# Side-chain replacements in a minibinder against a DUF2249 domain-containing protein

The surface covered by the binder ran from one helix of the target, through a loop, to the adjoining strand, and took in part of the C-terminal tail. The target was a DUF2249 domain-containing protein from Burkholderiaceae, possibly a single domain of it, and the binder was a two-helix minibinder of 64 residues.

Target sequence: MSTIAISPAVIVVDVGTVDPRERHSMVFDTFAGLAPGQALELVSDHNPEPLLEEFVAELPDGFWWRREKGHLNLWRVLIGKPATALD

Starting binder sequence: SPSEEEEEERRRMKRRLLEIIVELQNILWDLVEENPGDPEIREMAKAIFDILRILREIIREVFQ

This is the structural model for those sequences.
Amino acid sequence: MSTIAISPAVIVVDVGTVDPRERHSMVFDTFAGLAPGQALELVSDHNPEPLLEEFVAELPDGFWWRREKGHLNLWRVLIGKPATALD
Amino acid sequence: SPSEEEEEERRRMKRRLLEIIVELQNILWDLVEENPGDPEIREMAKAIFDILRILREIIREVFQ
Repeated sequence: MSTIAISPAVIVVDVGTVDPRERHSMVFDTFAGLAPGQALELVSDHNPEPLLEEFVAELPDGFWWRREKGHLNLWRVLIGKPATALD
Repeated sequence: SPSEEEEEERRRMKRRLLEIIVELQNILWDLVEENPGDPEIREMAKAIFDILRILREIIREVFQ
């Protein structure tokens, strides 16, 4: 049973065939378009840790990041925009 | 060379610390979003988020 406050309207971003130089900007552009409480689902064929480092650097308390269960060599991550403003 | 091994170890340590901070951040967002209007929870979360911001700055400085 989930108590997550994130909207069930999830936009899927599959970066498996995208040039690595373009995938980070694509993910950030998608995130910027999210309404508060919405999330995107990143599907990636390699470790998204460098992307996490960019989110921490650019939006340090403006996102949440949850790795979902994946399979071998496949990463699935929910990246959400908080619904609640902290001021 | 030893500097390459040291650099990889530092990146690994930085990565572990960032993962822990993100887990704390997730827990805080869960708490805030499950109690939307509770001013005590909101104020606690703001304080802890400020602490997490400072920790991220320290990590960035230490692991340049």

Every structure and effect reported here came from computational prediction, not from measurement. Each mutant was made from, and compared with, the best design at that point, called the parent. All replacements were in the binder, and target residues are identified as such.

## Asn26 to Val and Val32 to Tyr

Asn26 to Val with Val32 to Tyr, both in the first helix, was evaluated for its effect on binding, and the prediction was unfavorable. Neither the starting design nor the mutant could be placed reliably on the target, so no contact explained the decline.

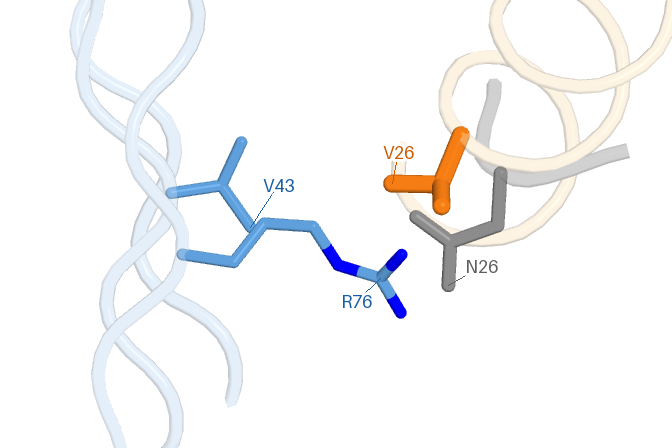
Asn26 to Val near target Val43 and Arg76, with the parent laid onto the mutant's pose, the old side chain gray, the new one orange and target residues blue. The close-ups each come from a single predicted structure, whose polar contacts are dashed; the text follows the consensus of the predictions, so the two can differ.

## Glu19 to Lys and Val22 to Met

The binder bearing Glu19 to Lys and Val22 to Met was predicted to engage the target about as tightly as the parent. Reversing a charge and lengthening a nonpolar side chain in the first helix left its placement unresolved, and neither replacement was kept.

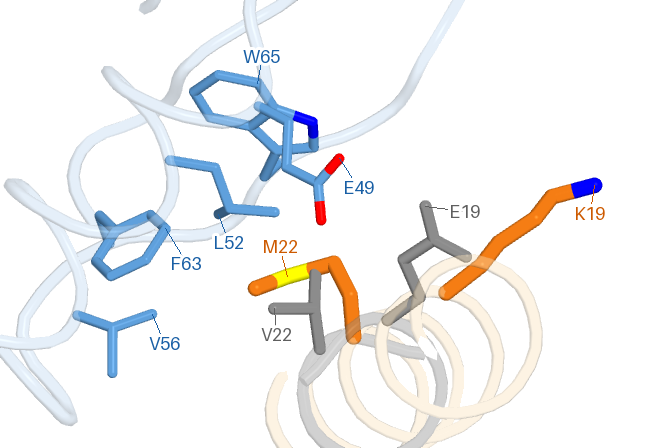
Val22 to Met and Glu19 to Lys, with target Glu49, Leu52, Val56, Phe63 and Trp65.

## Glu33 to Thr

The Glu33 to Thr mutant was expected to bind about as strongly as the parent. Removing this charge near the end of the first helix produced no defined binding mode, and the parent was retained.

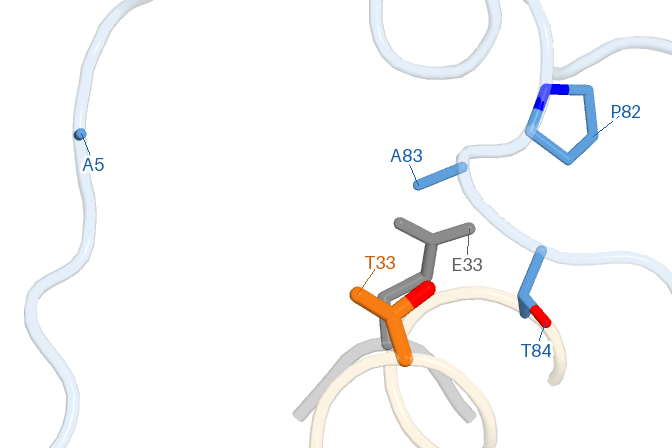
Glu33 to Thr, with target Ala5, Pro82, Ala83 and Thr84.

## Glu19 to Asn and Asn26 to Trp

For Glu19 to Asn with Asn26 to Trp, the computed effect on binding was unfavorable. The first helix lost a charge and gained a bulky ring, but the complex remained too uncertain to interpret.

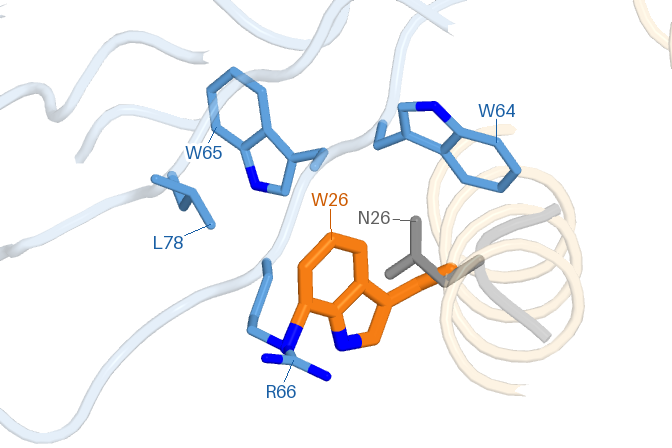
Asn26 to Trp, with target Trp64, Trp65, Arg66 and Leu78.

## Asn26 to Trp and Arg42 to Tyr

With Asn26 to Trp and, in the second helix, Arg42 to Tyr, the binder was predicted to hold the target less tightly than the parent. Again there were no dependable contacts. Every mutant lacking Asn26 had so far fared worse, although each also carried another replacement.

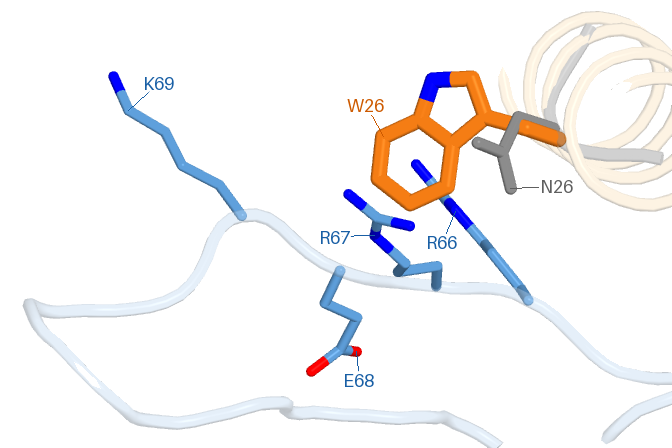
Asn26 to Trp near target Arg66, Arg67, Glu68 and Lys69, with the parent laid onto the mutant's pose.

## Leu18 to Ile and Arg56 to Leu

The mutant combining Leu18 to Ile and Arg56 to Leu was expected to bind more strongly, and it became the parent. A well-defined complex now appeared. Ile18, in the first helix, rested against target Leu52 and Glu53, while Leu56, in the second, met target Val56. Both placed nonpolar surface against the target helix, a plausible source of the gain, but their contributions could not be separated.

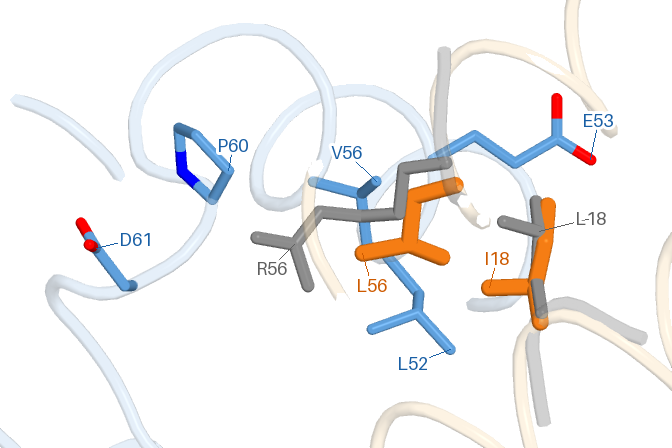
Leu18 to Ile and Arg56 to Leu, with target Leu52, Glu53, Val56, Pro60 and Asp61.

## Asp30 to Glu

Asp30 to Glu was assessed for its effect on binding, and the prediction was neutral. Asp30, in the first helix, formed a salt bridge with target Arg66, whereas the longer glutamate found no lasting partner. The bridge therefore seemed to contribute little, and the parent was unchanged.

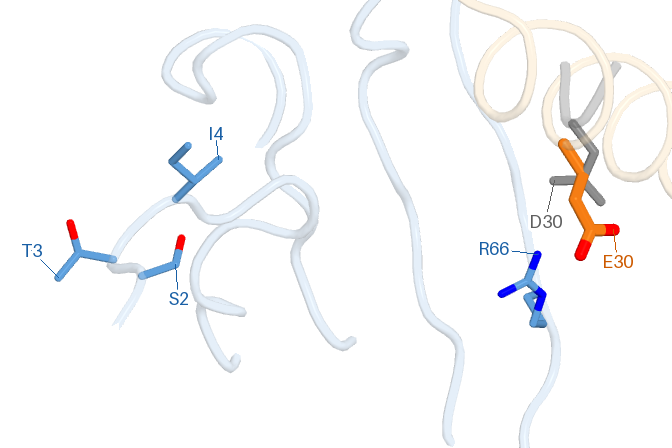
Asp30 to Glu, with target Ser2, Thr3, Ile4 and Arg66.

## Val22 to Ile and Phe49 to Arg

The binder carrying Val22 to Ile and Phe49 to Arg was modelled as binding about as tightly as the parent, and was not kept. Val22 had touched target Trp65, and isoleucine also reached target Leu52 and Phe63. In the second helix, Arg49 preserved the phenylalanine's packing against target Asp61 and Leu86 and added salt bridges to target Asp61 and Asp87. Binder Arg42 and Ala45 gained contact with target Leu86, while Glu33 lost a hydrogen bond. The added contacts brought no net benefit.

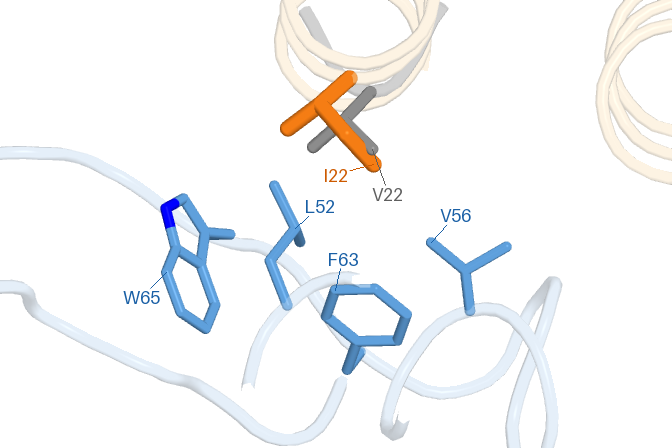
Val22 to Ile, with target Leu52, Val56, Phe63 and Trp65.

## Ile18 to Tyr and Asn26 to Ser

The mutant with Ile18 to Tyr and Asn26 to Ser was expected to bind less strongly. In the parent, Ile18 lay against target Leu52 and Glu53, and Asn26 hydrogen-bonded to the backbone of target Trp65. The mutant had no reliable placement. Tyrosine may have been too large, serine too short, or both.

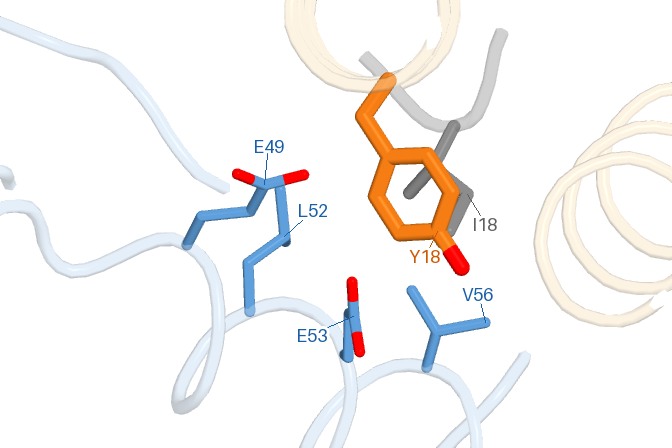
Ile18 to Tyr, with target Glu49, Leu52, Glu53 and Val56.

## Arg15 to Glu

The computed effect of Arg15 to Glu on binding was favorable, and the replacement was carried forward. Both side chains at this first-helix position packed against target Glu49. The glutamate also brought two negative charges together, which is normally repulsive, so the contacts did not explain the improvement.

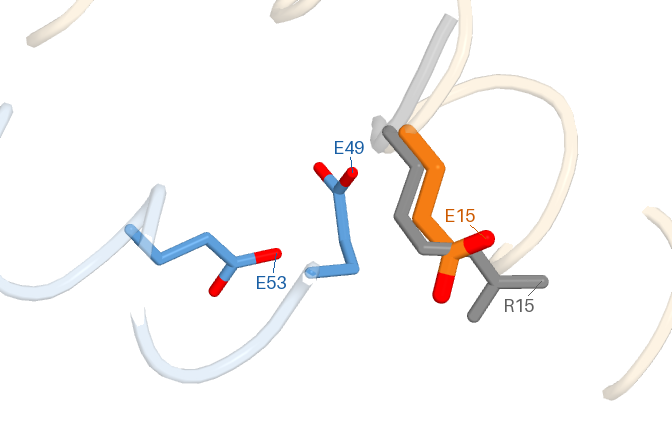
Arg15 to Glu, with target Glu49 and Glu53.

## Glu33 to Arg and Leu56 to Arg

The binder bearing Glu33 to Arg and Leu56 to Arg was predicted to engage the target less tightly than the parent. Glu33 had hydrogen-bonded to the backbone of target Ala83, whereas Arg33 only grazed target Ile4 and Ile6. Arg56 still met target Val56 and added packing and a backbone hydrogen bond at target Pro60, but binder Arg53 lost contact with that proline and Val32 parted from target Thr84. These losses may have outweighed the gains, though neither replacement could be singled out.

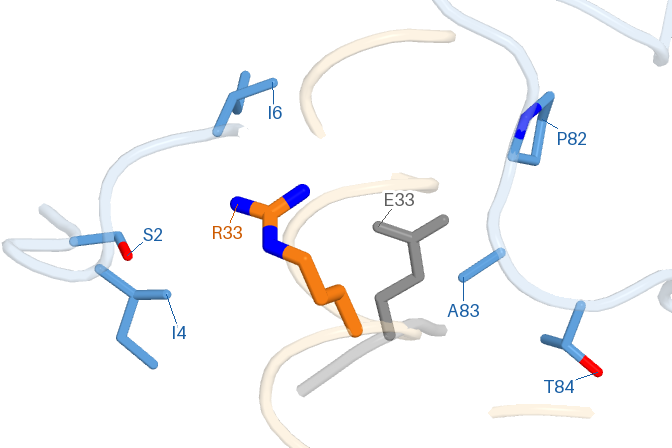
Glu33 to Arg, with target Ile4, Ile6, Pro82, Ala83 and Thr84.

## Asn26 to Glu

The Asn26 to Glu mutant was expected to bind far less strongly. The parent's Asn26 hydrogen-bonded to the backbone of target Trp65, and without it the complex was no longer well defined. A short, neutral amide can both donate and accept hydrogen bonds at a strand edge, a role the longer, charged glutamate probably could not fill.

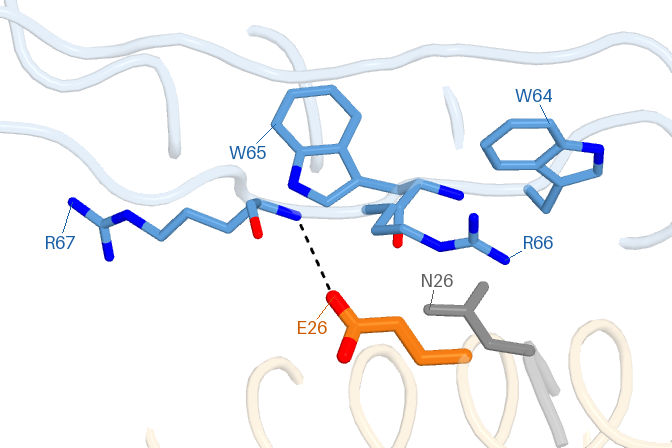
Asn26 to Glu, with target Trp64, Trp65, Arg66 and Arg67.

## Gln25 to Ile

Gln25 to Ile was evaluated for its effect on binding, and the prediction was favorable. This first-helix position exchanged a hydrogen bond to the backbone of target Pro60 for packing against target Phe63. Binder Trp29 and Phe49 gained contacts with target Asp61 and Pro60, respectively, and binder Asp50 no longer lay near the like charge of target Asp61. Covering the aromatic ring with a nonpolar side chain was apparently worth more than the hydrogen bond. The mutant became the parent.

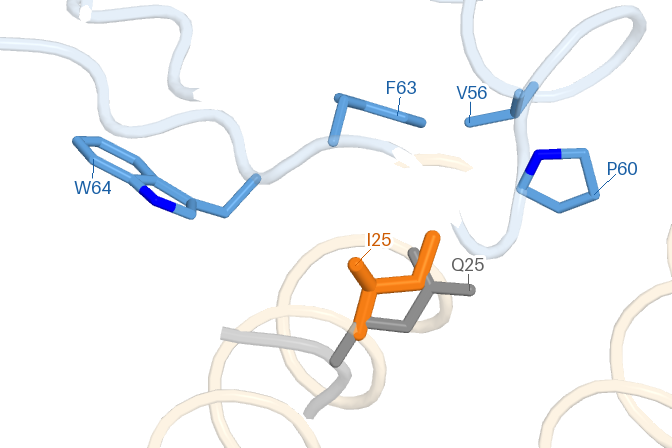
Gln25 to Ile, with target Val56, Pro60, Phe63 and Trp64.

## Phe49 to Lys

With Phe49 to Lys, the binder was predicted to hold the target far less tightly than the parent. The ring had spanned target Pro60, Asp61 and Leu86, whereas lysine kept only the aspartate, forming a salt bridge with it. Among other shifts, target Leu86 lost binder Val32 and Lys46 but gained Leu28. The charge pair seemed a poor substitute for broad packing. Arginine, tolerated earlier alongside Ile22, had still reached target Leu86.

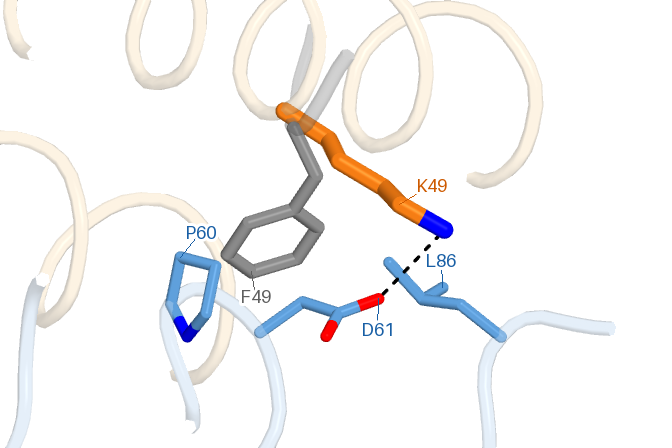
Phe49 to Lys, with target Pro60, Asp61 and Leu86.

## Phe49 to Leu

The Phe49 to Leu mutant was expected to bind far less strongly. Of the ring's three partners, leucine touched only target Asp61. Salt bridges from binder Asp30 to target Arg66 and from binder Arg53 to target Asp61 also disappeared. Nonpolar character alone thus appeared insufficient without the reach to join the target's loop and tail.

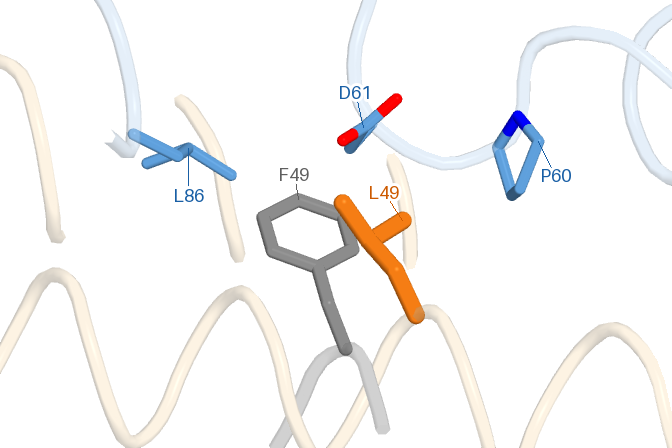
Phe49 to Leu, with target Pro60, Asp61 and Leu86.

## Val22 to Ile

For Val22 to Ile alone, the computed effect on binding was strongly unfavorable. Both side chains lay against target Leu52 and Trp65, so the contacts offered no explanation. The same replacement had been part of a neutral pair in an earlier parent, suggesting that tolerance of the extra carbon depended on the surrounding sequence.

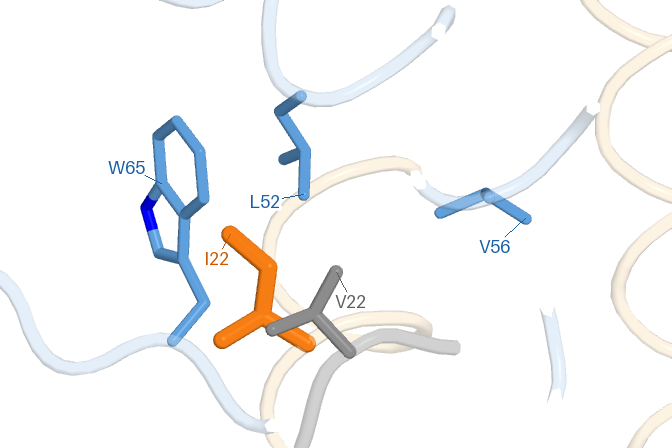
Val22 to Ile, with target Leu52, Val56 and Trp65.

## Ile18 to Val and Phe49 to Ile

The binder carrying Ile18 to Val and Phe49 to Ile was modelled as binding far less tightly than the parent. Ile18 had covered target Leu52 and Glu53, and Phe49 target Pro60, Asp61 and Leu86, but the mutant could not be positioned with confidence. Shrinking both side chains may have removed too much packing, with the share of each unknown.

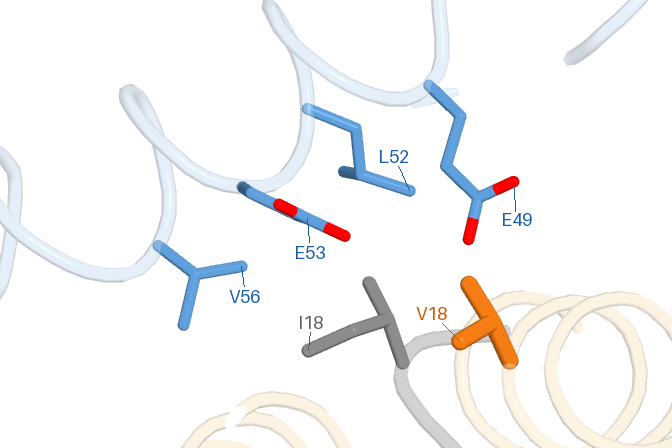
Ile18 to Val, with target Glu49, Leu52, Glu53 and Val56.

## Leu24 to Ile and Leu56 to Asp

The mutant combining Leu24 to Ile and Leu56 to Asp was expected to bind far more strongly, and it became the parent. Position 24, in the first helix, had no persistent target contact before or after, and Asp56 lay against target Val56 as leucine had. Elsewhere, Ile25 gained packing against target Pro60, and binder Arg60 formed a hydrogen bond to the backbone of target Glu53. The helices may have settled into a better fit, but neither replacement could be credited alone.

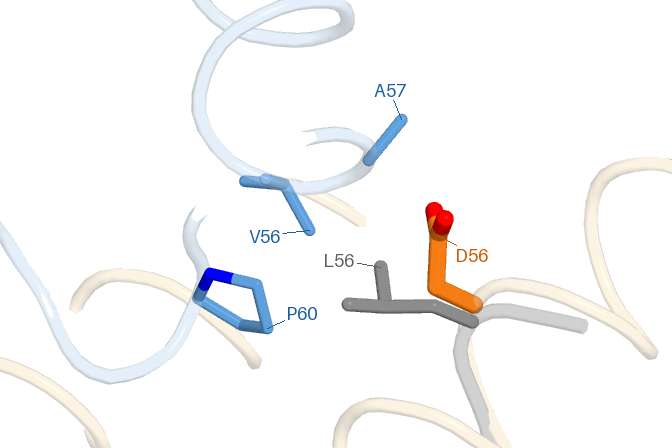
Leu56 to Asp, with target Val56, Ala57 and Pro60.

## Lys46 to Trp

Lys46 to Trp was assessed for its effect on binding, and the prediction was strongly unfavorable. Lys46, in the second helix, had rested against target Leu86, whereas the mutant lacked a defined binding mode. A rigid indole may not have fitted beside the tail where a slender, flexible chain did.

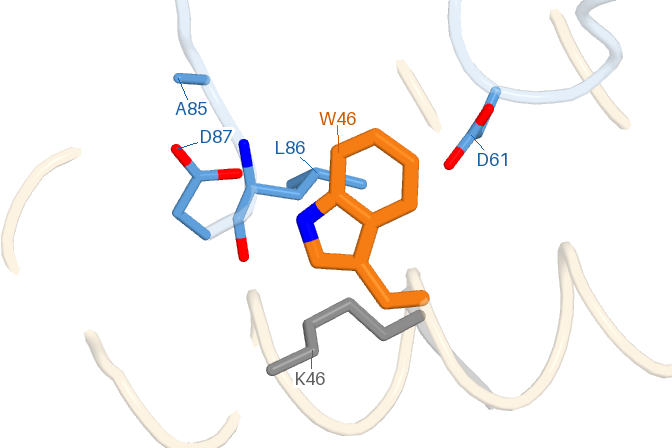
Lys46 to Trp near target Asp61, Ala85, Leu86 and Asp87, with the mutant laid onto the parent's pose.

## The resulting design and its interface

The best design carried Arg15 to Glu, Leu18 to Ile, Leu24 to Ile, Gln25 to Ile and Arg56 to Asp, the last by way of leucine. It was predicted to bind far better than the starting design, through a confidently modelled interface.

Final binder sequence: SPSEEEEEERRRMKERLIEIIVEIINILWDLVEENPGDPEIREMAKAIFDILRILDEIIREVFQ

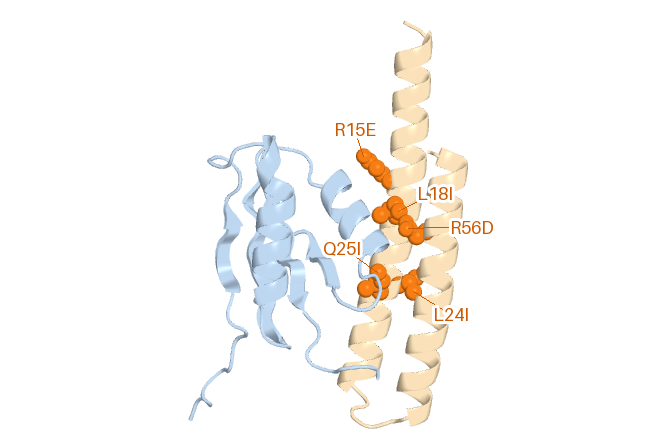
The whole final complex, with the target pale blue, the binder pale orange and side chains differing from the start as orange spheres.

The predictions favored a nonpolar stripe along the first helix, with Ile18, Val22 and Ile25 covering target Leu52, Pro60, Phe63 and Trp65. Beside it they favored a short amide at position 26, bonded to the backbone of target Trp65. Trp29, which was never replaced, bonded to the backbone of target Phe63 and touched both loop and tail. On the second helix, they favored a broad ring at position 49, spanning target Pro60 and Leu86, and lysine over tryptophan at 46. Salt bridges from Lys14 to target Glu53 and from Arg53 to target Asp61 flanked this core, although neither position was varied. Glutamate at 15 and, together with Ile24, aspartate at 56 were preferred for reasons their own contacts did not reveal.

The predictions argued against replacing Asn26, enlarging Val22 on its own, adding bulk at position 46, or giving up contact between position 49 and target Leu86, even in exchange for a salt bridge.